An arginine, flanked by a glutamine, stood at the edge of a patch of leucines and valines on the target, a sequence from the retrovirus-related Pol polyprotein of transposon TNT 1-94 (NPAAA clade). A helical minibinder of 78 residues was modelled against this site. All structures were predictions, and every change in binding was computed from them rather than measured.

Target sequence: MDNYPNISSYCQELKTLSDQLSNVGAPVSNQRLVLQLIAGLNENYDCVATFIQQRNPLPPFYEARSRLILEETRKAKQVTAIAIALLTPPSSPPTVPTMMPLPMDEI

Starting binder: HFSKKVLKIISKAQKVLQKVEGKNPDEITPEIIQEAIDKILEIFKKHKNELSEDDREEVTDYLFKFLLFLLRLKKKNQ

Predicted starting complex, target first:
Amino acid sequence: MDNYPNISSYCQELKTLSDQLSNVGAPVSNQRLVLQLIAGLNENYDCVATFIQQRNPLPPFYEARSRLILEETRKAKQVTAIAIALLTPPSSPPTVPTMMPLPMDEI
Amino acid sequence: HFSKKVLKIISKAQKVLQKVEGKNPDEITPEIIQEAIDKILEIFKKHKNELSEDDREEVTDYLFKFLLFLLRLKKKNQ
């Protein structure tokens, strides 16, 4: 469940499942759908998941999805900023070979 | 707490899951998983009018779990 490549793909699968059940007369409540969305997240989303879960009533599925996508985007920007800081060029373009290939600044 | 009608539908759906799980992993294709999903949905569709509203909700909760399991297998086998 929490091994999807991104939030959008995970949400699409949940929505497809919910639609298939609704089509045969077995509609899944928004509460169950949102709780399942949260339950399938990895721990990197625990803070946002707790915030969503604390709402009474739970938000619509589309709103929960939007908040998670925003958090995914924020995390990607944060990772990029950290990677840029770590890869800030050393004073020398040639990299001294190391026995540990990552990160490139180990020398 | 479960009615006999609920248990019968759940048992039929569980047999569909068991047939998929009993296959060799190499034989579990996305097409086979989709066929299992479709069979479970047809089981509900066939019996839904025999269920009270409370029984329908209870069956829906179990079918949601079964279909989530099949989707997880589908992702694992990609």
């Amino acid at each position: 469940m929490d091994n999807y490549p991104n939030i959008s793909s995970y949400c699409q699968e949940l929505k497809t499942l919910s639609d298939q059940l609704s089509n045969v007369g077995a509609p899944v409540s928004n509460q169950r759908l949102v709780l399942q969305l949260i339950a399938g997240l990895n721990e990197n989303y625990d803070c946002v998941a707790t915030f969503i879960q604390q709402r009474n009533p739970l938000p619509p599925f589309y709103e929960a999805r939007s908040r998670l996508i925003l958090e995914e985007t924020r995390k990607a920007k944060q990772v990029t900023a950290i990677a840029i800081a770590l890869l800030t060029p050393p004073s020398s373009p040639p990299t001294v070979p190391t026995m540990m290939p990552l990160p490139m600044d180990e020398i | 707490h479960f009615s006999k009608k609920v248990l019968k539908i759940i048992s039929k759906a569980q047999k569909v899951l068991q047939k998929v799980e009993g296959k060799n992993p190499d034989e579990i294709t996305p097409e086979i998983i989709q066929e299992a999903i479709d069979k479970i949905l047809e089981i509900f569709k066939k019996h839904k009018n025999e269920l009270s509203e409370d029984d329908r909700e209870e069956v829906t909760d179990y079918l949601f779990k079964f279909l989530l399991f099949l989707l997880r297998l589908k992702k694992k086998n990609q």

The binder's third helix laid F64, L67, L68 and L71 across a target surface formed by L14, L17, L21 and Q36, while its D61 paired with the arginine, target R32. The second helix met the turn at target V24, G25 and A26. Each mutant was made from, and compared with, the best design so far, called the parent. Mutated positions always belong to the binder.

The first mutant combined F64→Y and L71→I. F64 lay among target L17, L21, V28, R32, L33 and Q36, and L71 rested on target L17. Predicted affinity fell steeply, and no reliable complex emerged. Burying a tyrosine hydroxyl among mostly nonpolar side chains may have been costly, although the isoleucine could also have contributed.

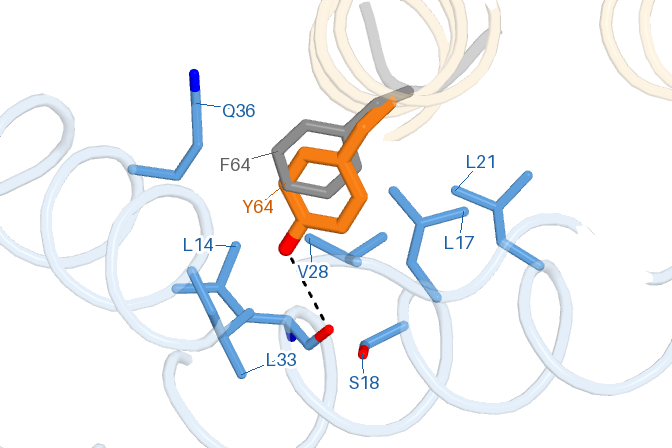
F64→Y near target L17, L21, V28 and Q36, with the old side chain gray, the new one orange and target residues blue. Throughout, dashed lines are the polar contacts of just the one model drawn; some don't hold up in repeat predictions, and the text doesn't count them.

Next came T60→I and D61→Q, at a threonine that touched target A26 and the aspartate that formed the salt bridge with target R32. The pair was predicted to be severely damaging. The binder could not be placed with confidence, so the added bulk at 60 and the longer, neutral side chain at 61 both remained suspects.

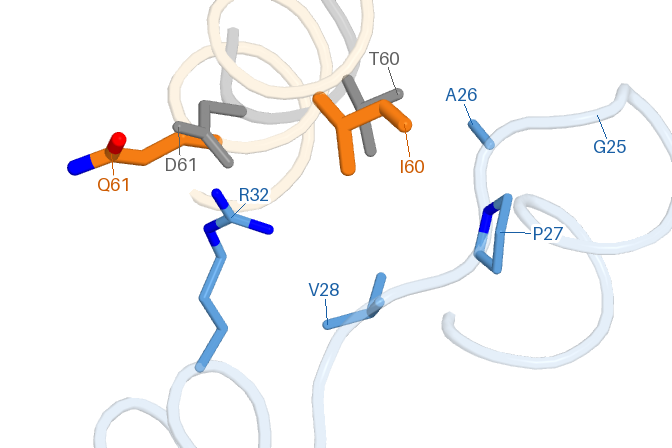
T60→I and D61→Q beside target A26, V28 and R32.

F44→I replaced a second-helix ring lying over target V24, G25 and A26, while D61→N removed the charge facing target R32. These mutations were predicted to be tolerated, without gain, and the parent was kept. I44 only grazed the target, N61 still leaned on the arginine, and binder K48 exchanged its hydrogen bond to the target V24 backbone for packing. Apparently neither the ring nor the salt bridge was essential.

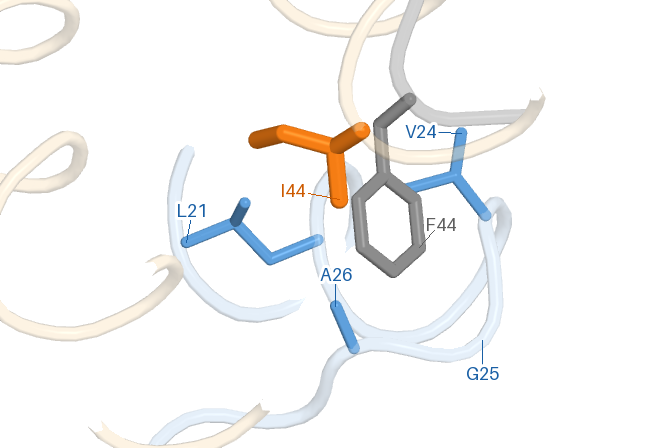
F44→I with target L21, V24, G25 and A26.

F44→V altered the same ring, together with L67→M at a leucine touching target L17 and L21. Predicted affinity was essentially unchanged, and the parent stayed. V44 still reached target V24, and M67 kept the leucine's partners. Both replacements were nonpolar, which probably let them cover this surface adequately.

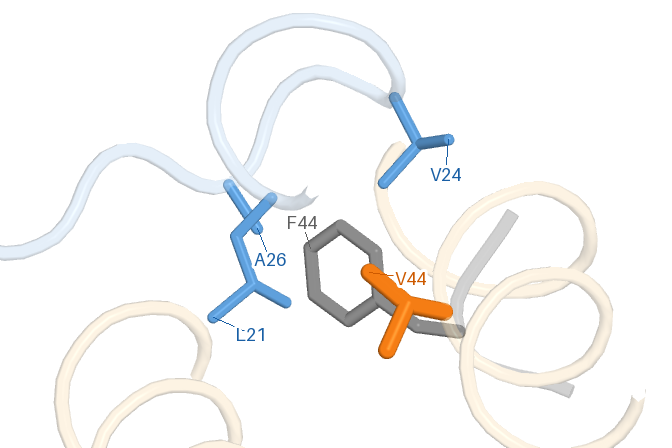
F44→V near target L21, V24 and A26, with the old binder laid onto the new pose.

In the second helix, Q34→L changed a residue with no lasting target contact, and L41→Y enlarged one that touched target V24. By the score, the mutant was level with the parent and was not adopted. Y41 extended to target L21 as well, a reminder that a broader contact need not improve predicted binding.

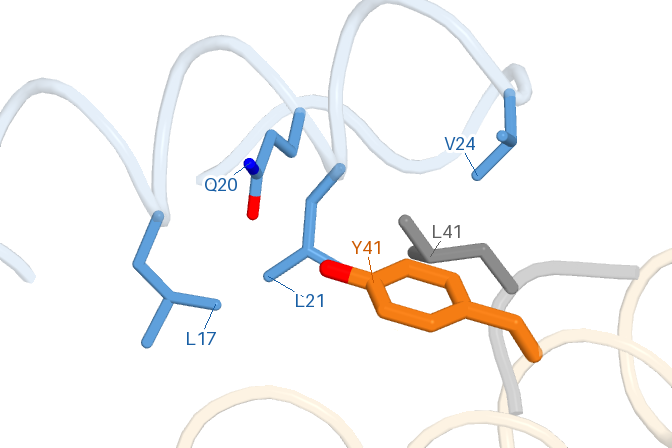
L41→Y facing target L17, Q20, L21 and V24.

D61→N was then paired with F64→L, altering both the salt bridge to target R32 and the ring seated among target L17, L21, V28 and Q36. Predicted affinity rose, and this mutant became the parent. N61 hydrogen-bonded to the arginine, and L64 fitted against target L14, L21, V28 and Q36. Elsewhere, binder L63 reached target L21 and binder R72 reached target N3. Since D61→N had appeared in a neutral mutant, a better fit of the smaller leucine was a plausible cause, but it was not tested alone.

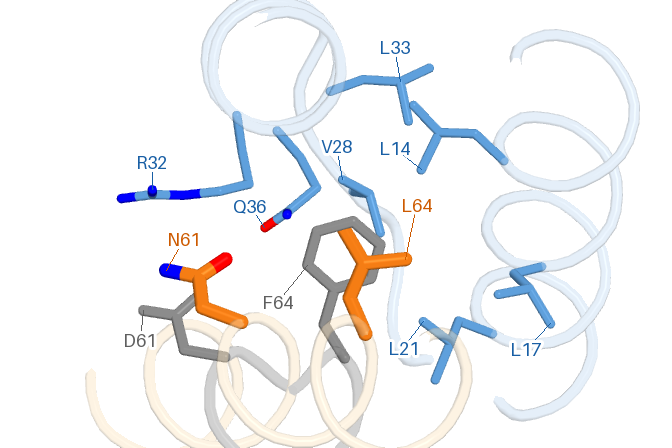
F64→L and D61→N among target L14, L21, V28, R32 and Q36.

In the new parent, T60 touched target A26 and V28, and L68 touched target L14, L17 and Q36. The mutant carrying T60→W and L68→M was far inferior by the score. It gave no trustworthy binding geometry. Tryptophan may have been too large to sit against the target loop, consistent with the earlier mutant containing isoleucine at 60, though each carried another mutation.

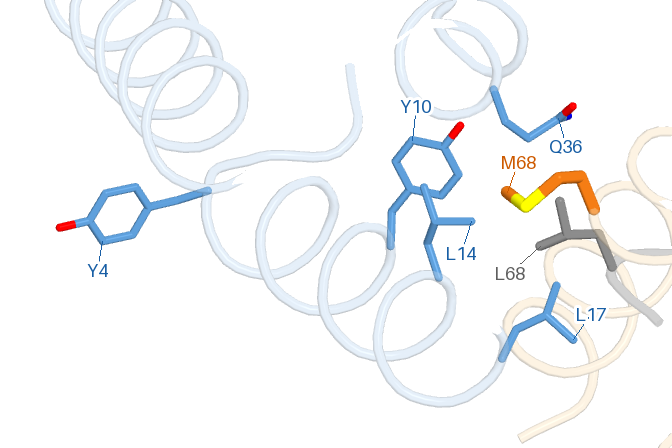
L68→M with target Y10, L14, L17 and Q36.

L41→I changed a leucine now lying against target Q20, L21 and V24, and L68→Q put an amide where leucine had met target L14, L17 and Q36. Predicted affinity fell sharply. Q68 hydrogen-bonded to target Y10 and Q36 but left the leucines, while I41 retained only target V24. The new hydrogen bonds probably could not repay the lost nonpolar packing and the cost of stripping water from an amide.

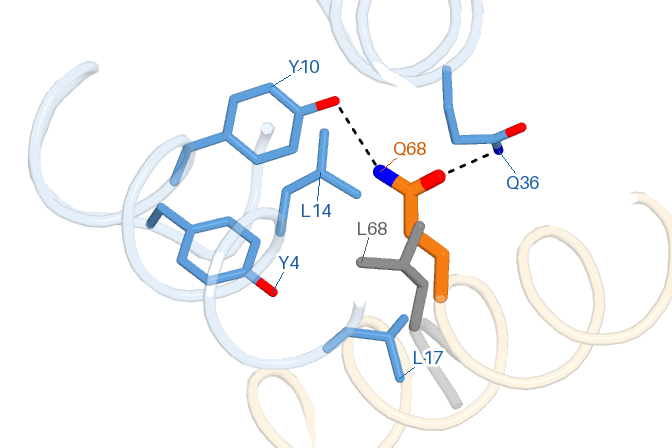
L68→Q beside target Y10, L14, L17 and Q36.

Another mutant joined K48→E, L63→M and L71→V. K48 had hydrogen-bonded to the target V24 backbone, L63 had touched target L21, and L71 had covered target E13 and L17. The combination was predicted to be highly damaging. E48 and M63 made only glancing contact, V71 kept its partners, and binder N61 lost its hydrogen bond. Glutamate cannot donate a hydrogen bond to a backbone carbonyl and may have been repelled by the carbonyls ending the target helix, but its share of the loss was unresolved.

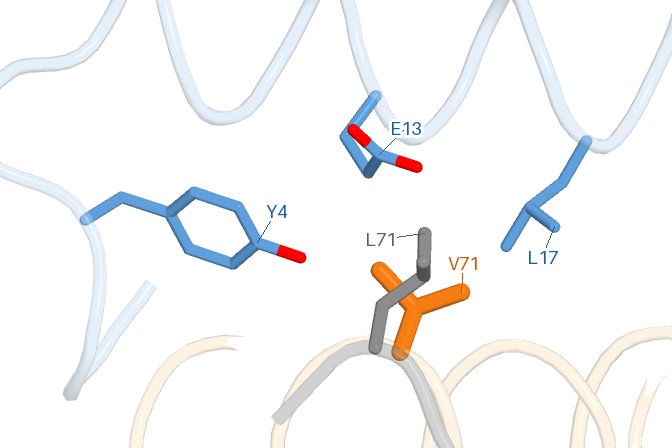
L71→V near target Y4, E13 and L17.

N61→S shortened the hydrogen-bonding partner of target R32, and L64→K replaced the leucine enclosed by target L14, L21, V28 and Q36. The mutant scored as far inferior to the parent, with no dependable placement on the target. The likeliest explanation was the charge at 64, since lysine gives up favorable hydration on entering a nonpolar pocket.

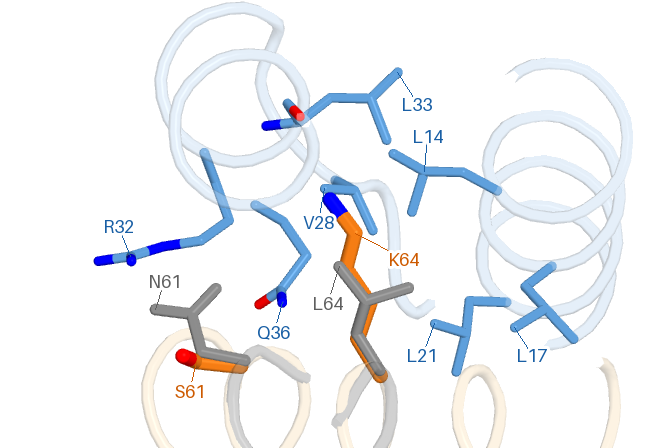
L64→K and N61→S near target L21, V28, R32 and Q36, with the mutant laid onto the earlier design's pose.

L41→F, F44→I and L68→F redistributed aromatic rings over the interface. L41 had touched target Q20, L21 and V24, F44 had covered target V24 through A26, and L68 had met target L14, L17 and Q36. The mutant was inferior by the score. F41 added target L17, whereas F68 left that leucine and reached target Y10 and G40, and I44 only brushed the surface. Binder K48 and N61 both lost their hydrogen bonds. The larger side chains at 41 and 68 may have shifted how the helices sat, gaining contact locally at the expense of fit elsewhere.

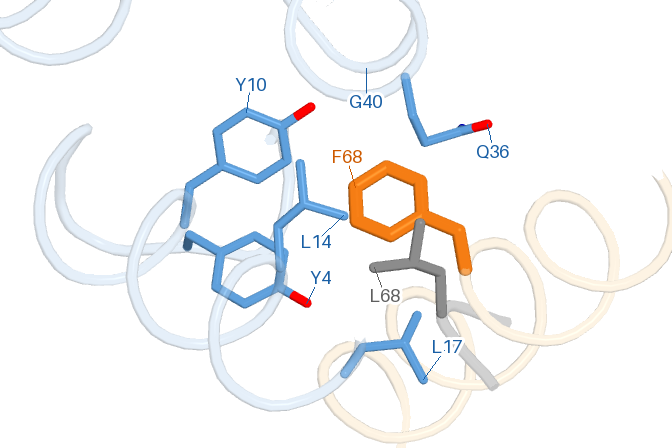
L68→F among target Y10, L14, L17, Q36 and G40.

D26→S, in a binder loop without steady target contact, accompanied R72→S and K75→A. R72 had touched target N3, while K75 had touched target N3 and Y4 and formed a salt bridge with target E13. Predicted affinity fell. A75 preserved the packing but not the salt bridge, S72 scarcely reached the target, and binder L63 left target L21. These losses may have added up, but no single mutation could be blamed.

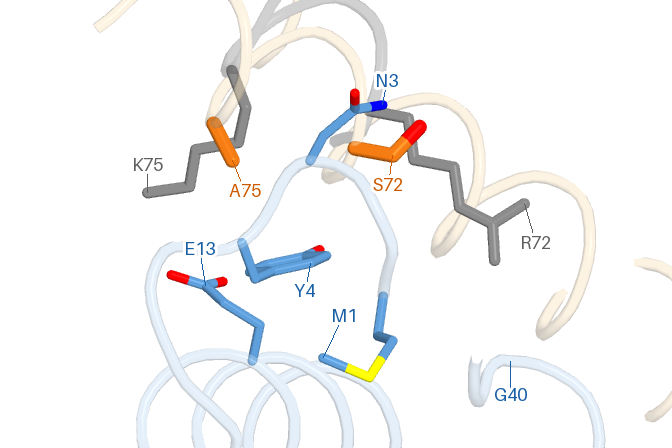
K75→A and R72→S beside target N3, Y4 and E13.

N61→V replaced the amide hydrogen-bonded to target R32, and L64→H put an imidazole where leucine had met target L14, L21, V28 and Q36. The pair was predicted to be very damaging, and the complex was too uncertain for its contacts to be read. Valine's side chain cannot hydrogen-bond to arginine, and histidine, like tyrosine and lysine before it, brought polar atoms to position 64. Together those mutants suggested that this pocket favored a pure hydrocarbon.

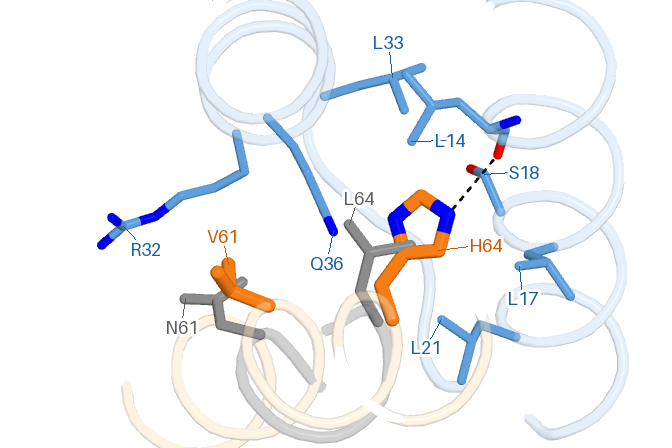
L64→H and N61→V near target L17, L21, R32 and Q36.

Q34→F, L67→R and R72→M were made together. Q34 had skimmed target Q20, L67 had rested on target L17 and L21, and R72 had touched target N3. Predicted affinity fell a long way, and no convincing arrangement of the two chains was found. Arginine at 67 was the most plausible cause, because it would press a charge against two leucines where the nonpolar methionine had been tolerated.

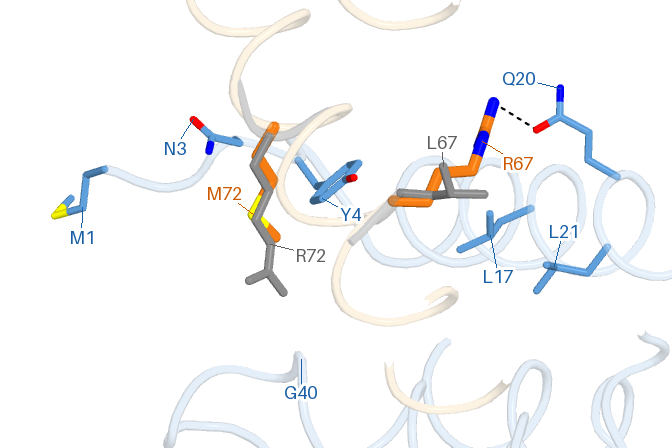
L67→R and R72→M with target N3, L17, Q20 and L21.

L41→I, at the leucine against target Q20, L21 and V24, was next combined with L67→D, at the leucine against target L17 and L21. By the score this mutant was far inferior, and its position on the target was uncertain. A short, strongly hydrated carboxylate is poor cover for leucines. With either sign of charge at 67 now associated with a large loss, the requirement there seemed to be nonpolar character, although L41→I had also appeared in another poor mutant.

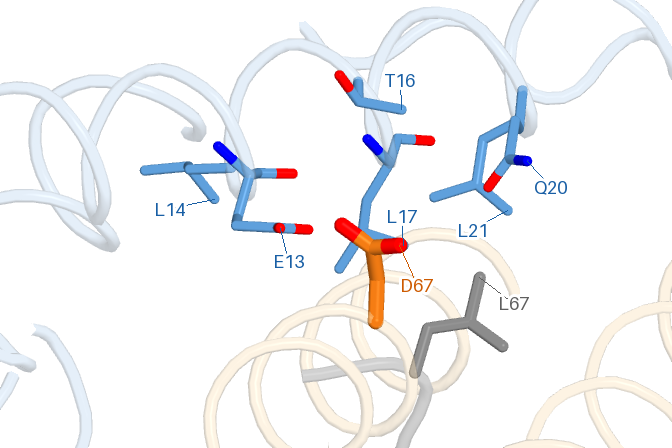
L67→D facing target L17, Q20 and L21, with the mutant laid onto the earlier design's pose.

L41→H and F44→Y changed neighboring second-helix side chains, the first touching target Q20, L21 and V24 and the second target V24, G25 and A26. They were predicted to be strongly damaging, leaving no credible model of the complex. Each position had accepted other residues, including tyrosine at 41, so polarity alone was an incomplete explanation. Adding polar groups at both positions around target V24, or disturbing the binder's own helix packing, may have been responsible.

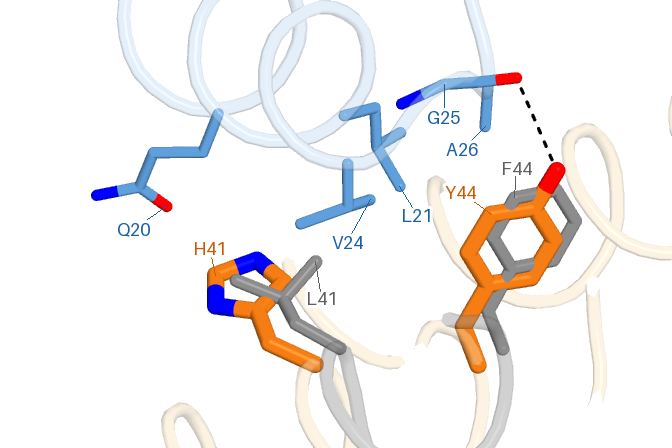
F44→Y and L41→H beside target Q20, L21, V24 and A26.

L68→I moved the branch point of the side chain lying on target L14, L17 and Q36, and R72→S shortened the residue touching target N3. The mutations were predicted to be advantageous, and both passed into a new parent. I68 kept the leucine's partners, and S72 formed a backbone-mediated hydrogen bond with target N3. Binder K74 gained a salt bridge to target E13, while binder L63 and K75 drew away from target L21 and Y4. Isoleucine probably preserved the nonpolar cover while the end of the helix settled differently. R72→S had also occurred in an inferior mutant, so it could not simply be credited with the gain.

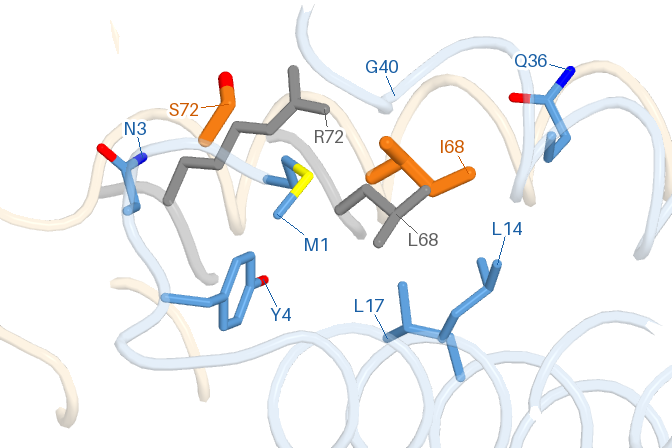
L68→I and R72→S near target N3, L14, L17 and Q36.

On this parent, F44→I was combined with K65→E and K75→A. F44 had covered target V24, G25 and A26, K65 had only brushed target Q36, and K75 no longer had a persistent partner. The mutant was superior by the score and became the parent. I44 and E65 touched the target only lightly, but A75 nestled against target N3 and Y4, and binder L71 gained a backbone hydrogen bond with target Y4. Binder N61 lost its hydrogen bond, and some packing on target L21 and V24 disappeared, so the contacts did not fully explain the gain. Alanine may have let the helix end approach more closely, and unlike in the earlier K75→A mutant, the lysine had no salt bridge to give up.

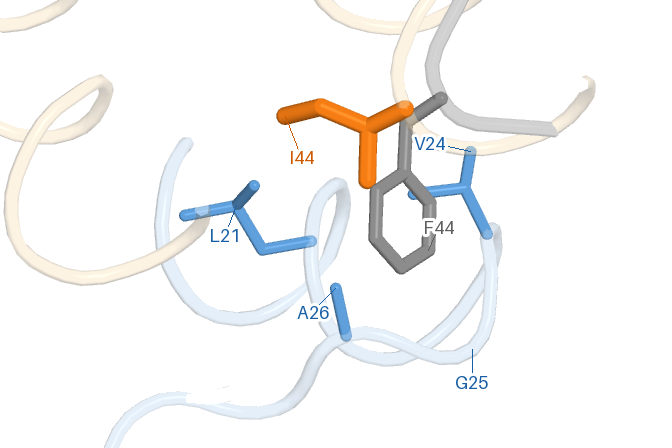
F44→I against target L21, V24, G25 and A26.

That mutant was the best design overall, carrying F44→I, D61→N, F64→L, K65→E, L68→I, R72→S and K75→A. It was far superior to the starting binder by the score, and its interface was predicted with confidence.

Final binder: HFSKKVLKIISKAQKVLQKVEGKNPDEITPEIIQEAIDKILEIIKKHKNELSEDDREEVTNYLLEFLIFLLSLKAKNQ

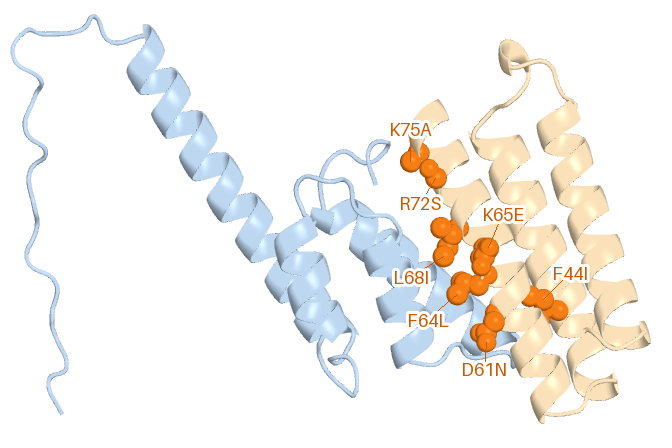
The final complex, with the target pale blue, the binder pale orange and the side chains that differ from the start as orange spheres.

The predictions favored a binder whose third helix presented medium-sized aliphatic side chains to target L14, L17, L21, V28 and Q36: leucine at 64, leucine or methionine at 67, isoleucine or leucine at 68, and leucine at 71. Beside this core they favored a compact threonine at 60 against target A26, and asparagine at 61 against target R32, where a salt bridge was unnecessary. Serine at 72 and alanine at 75 suited target N3 and Y4 in designs carrying I68. On the second helix, leucine at 41 and lysine at 48 were retained, and position 44 did not need a ring. The predictions disfavored polar or charged side chains at 64, 67 and 68, added bulk at 60, a ring at 68 and an acid at 48, although each of these was seen only alongside other mutations.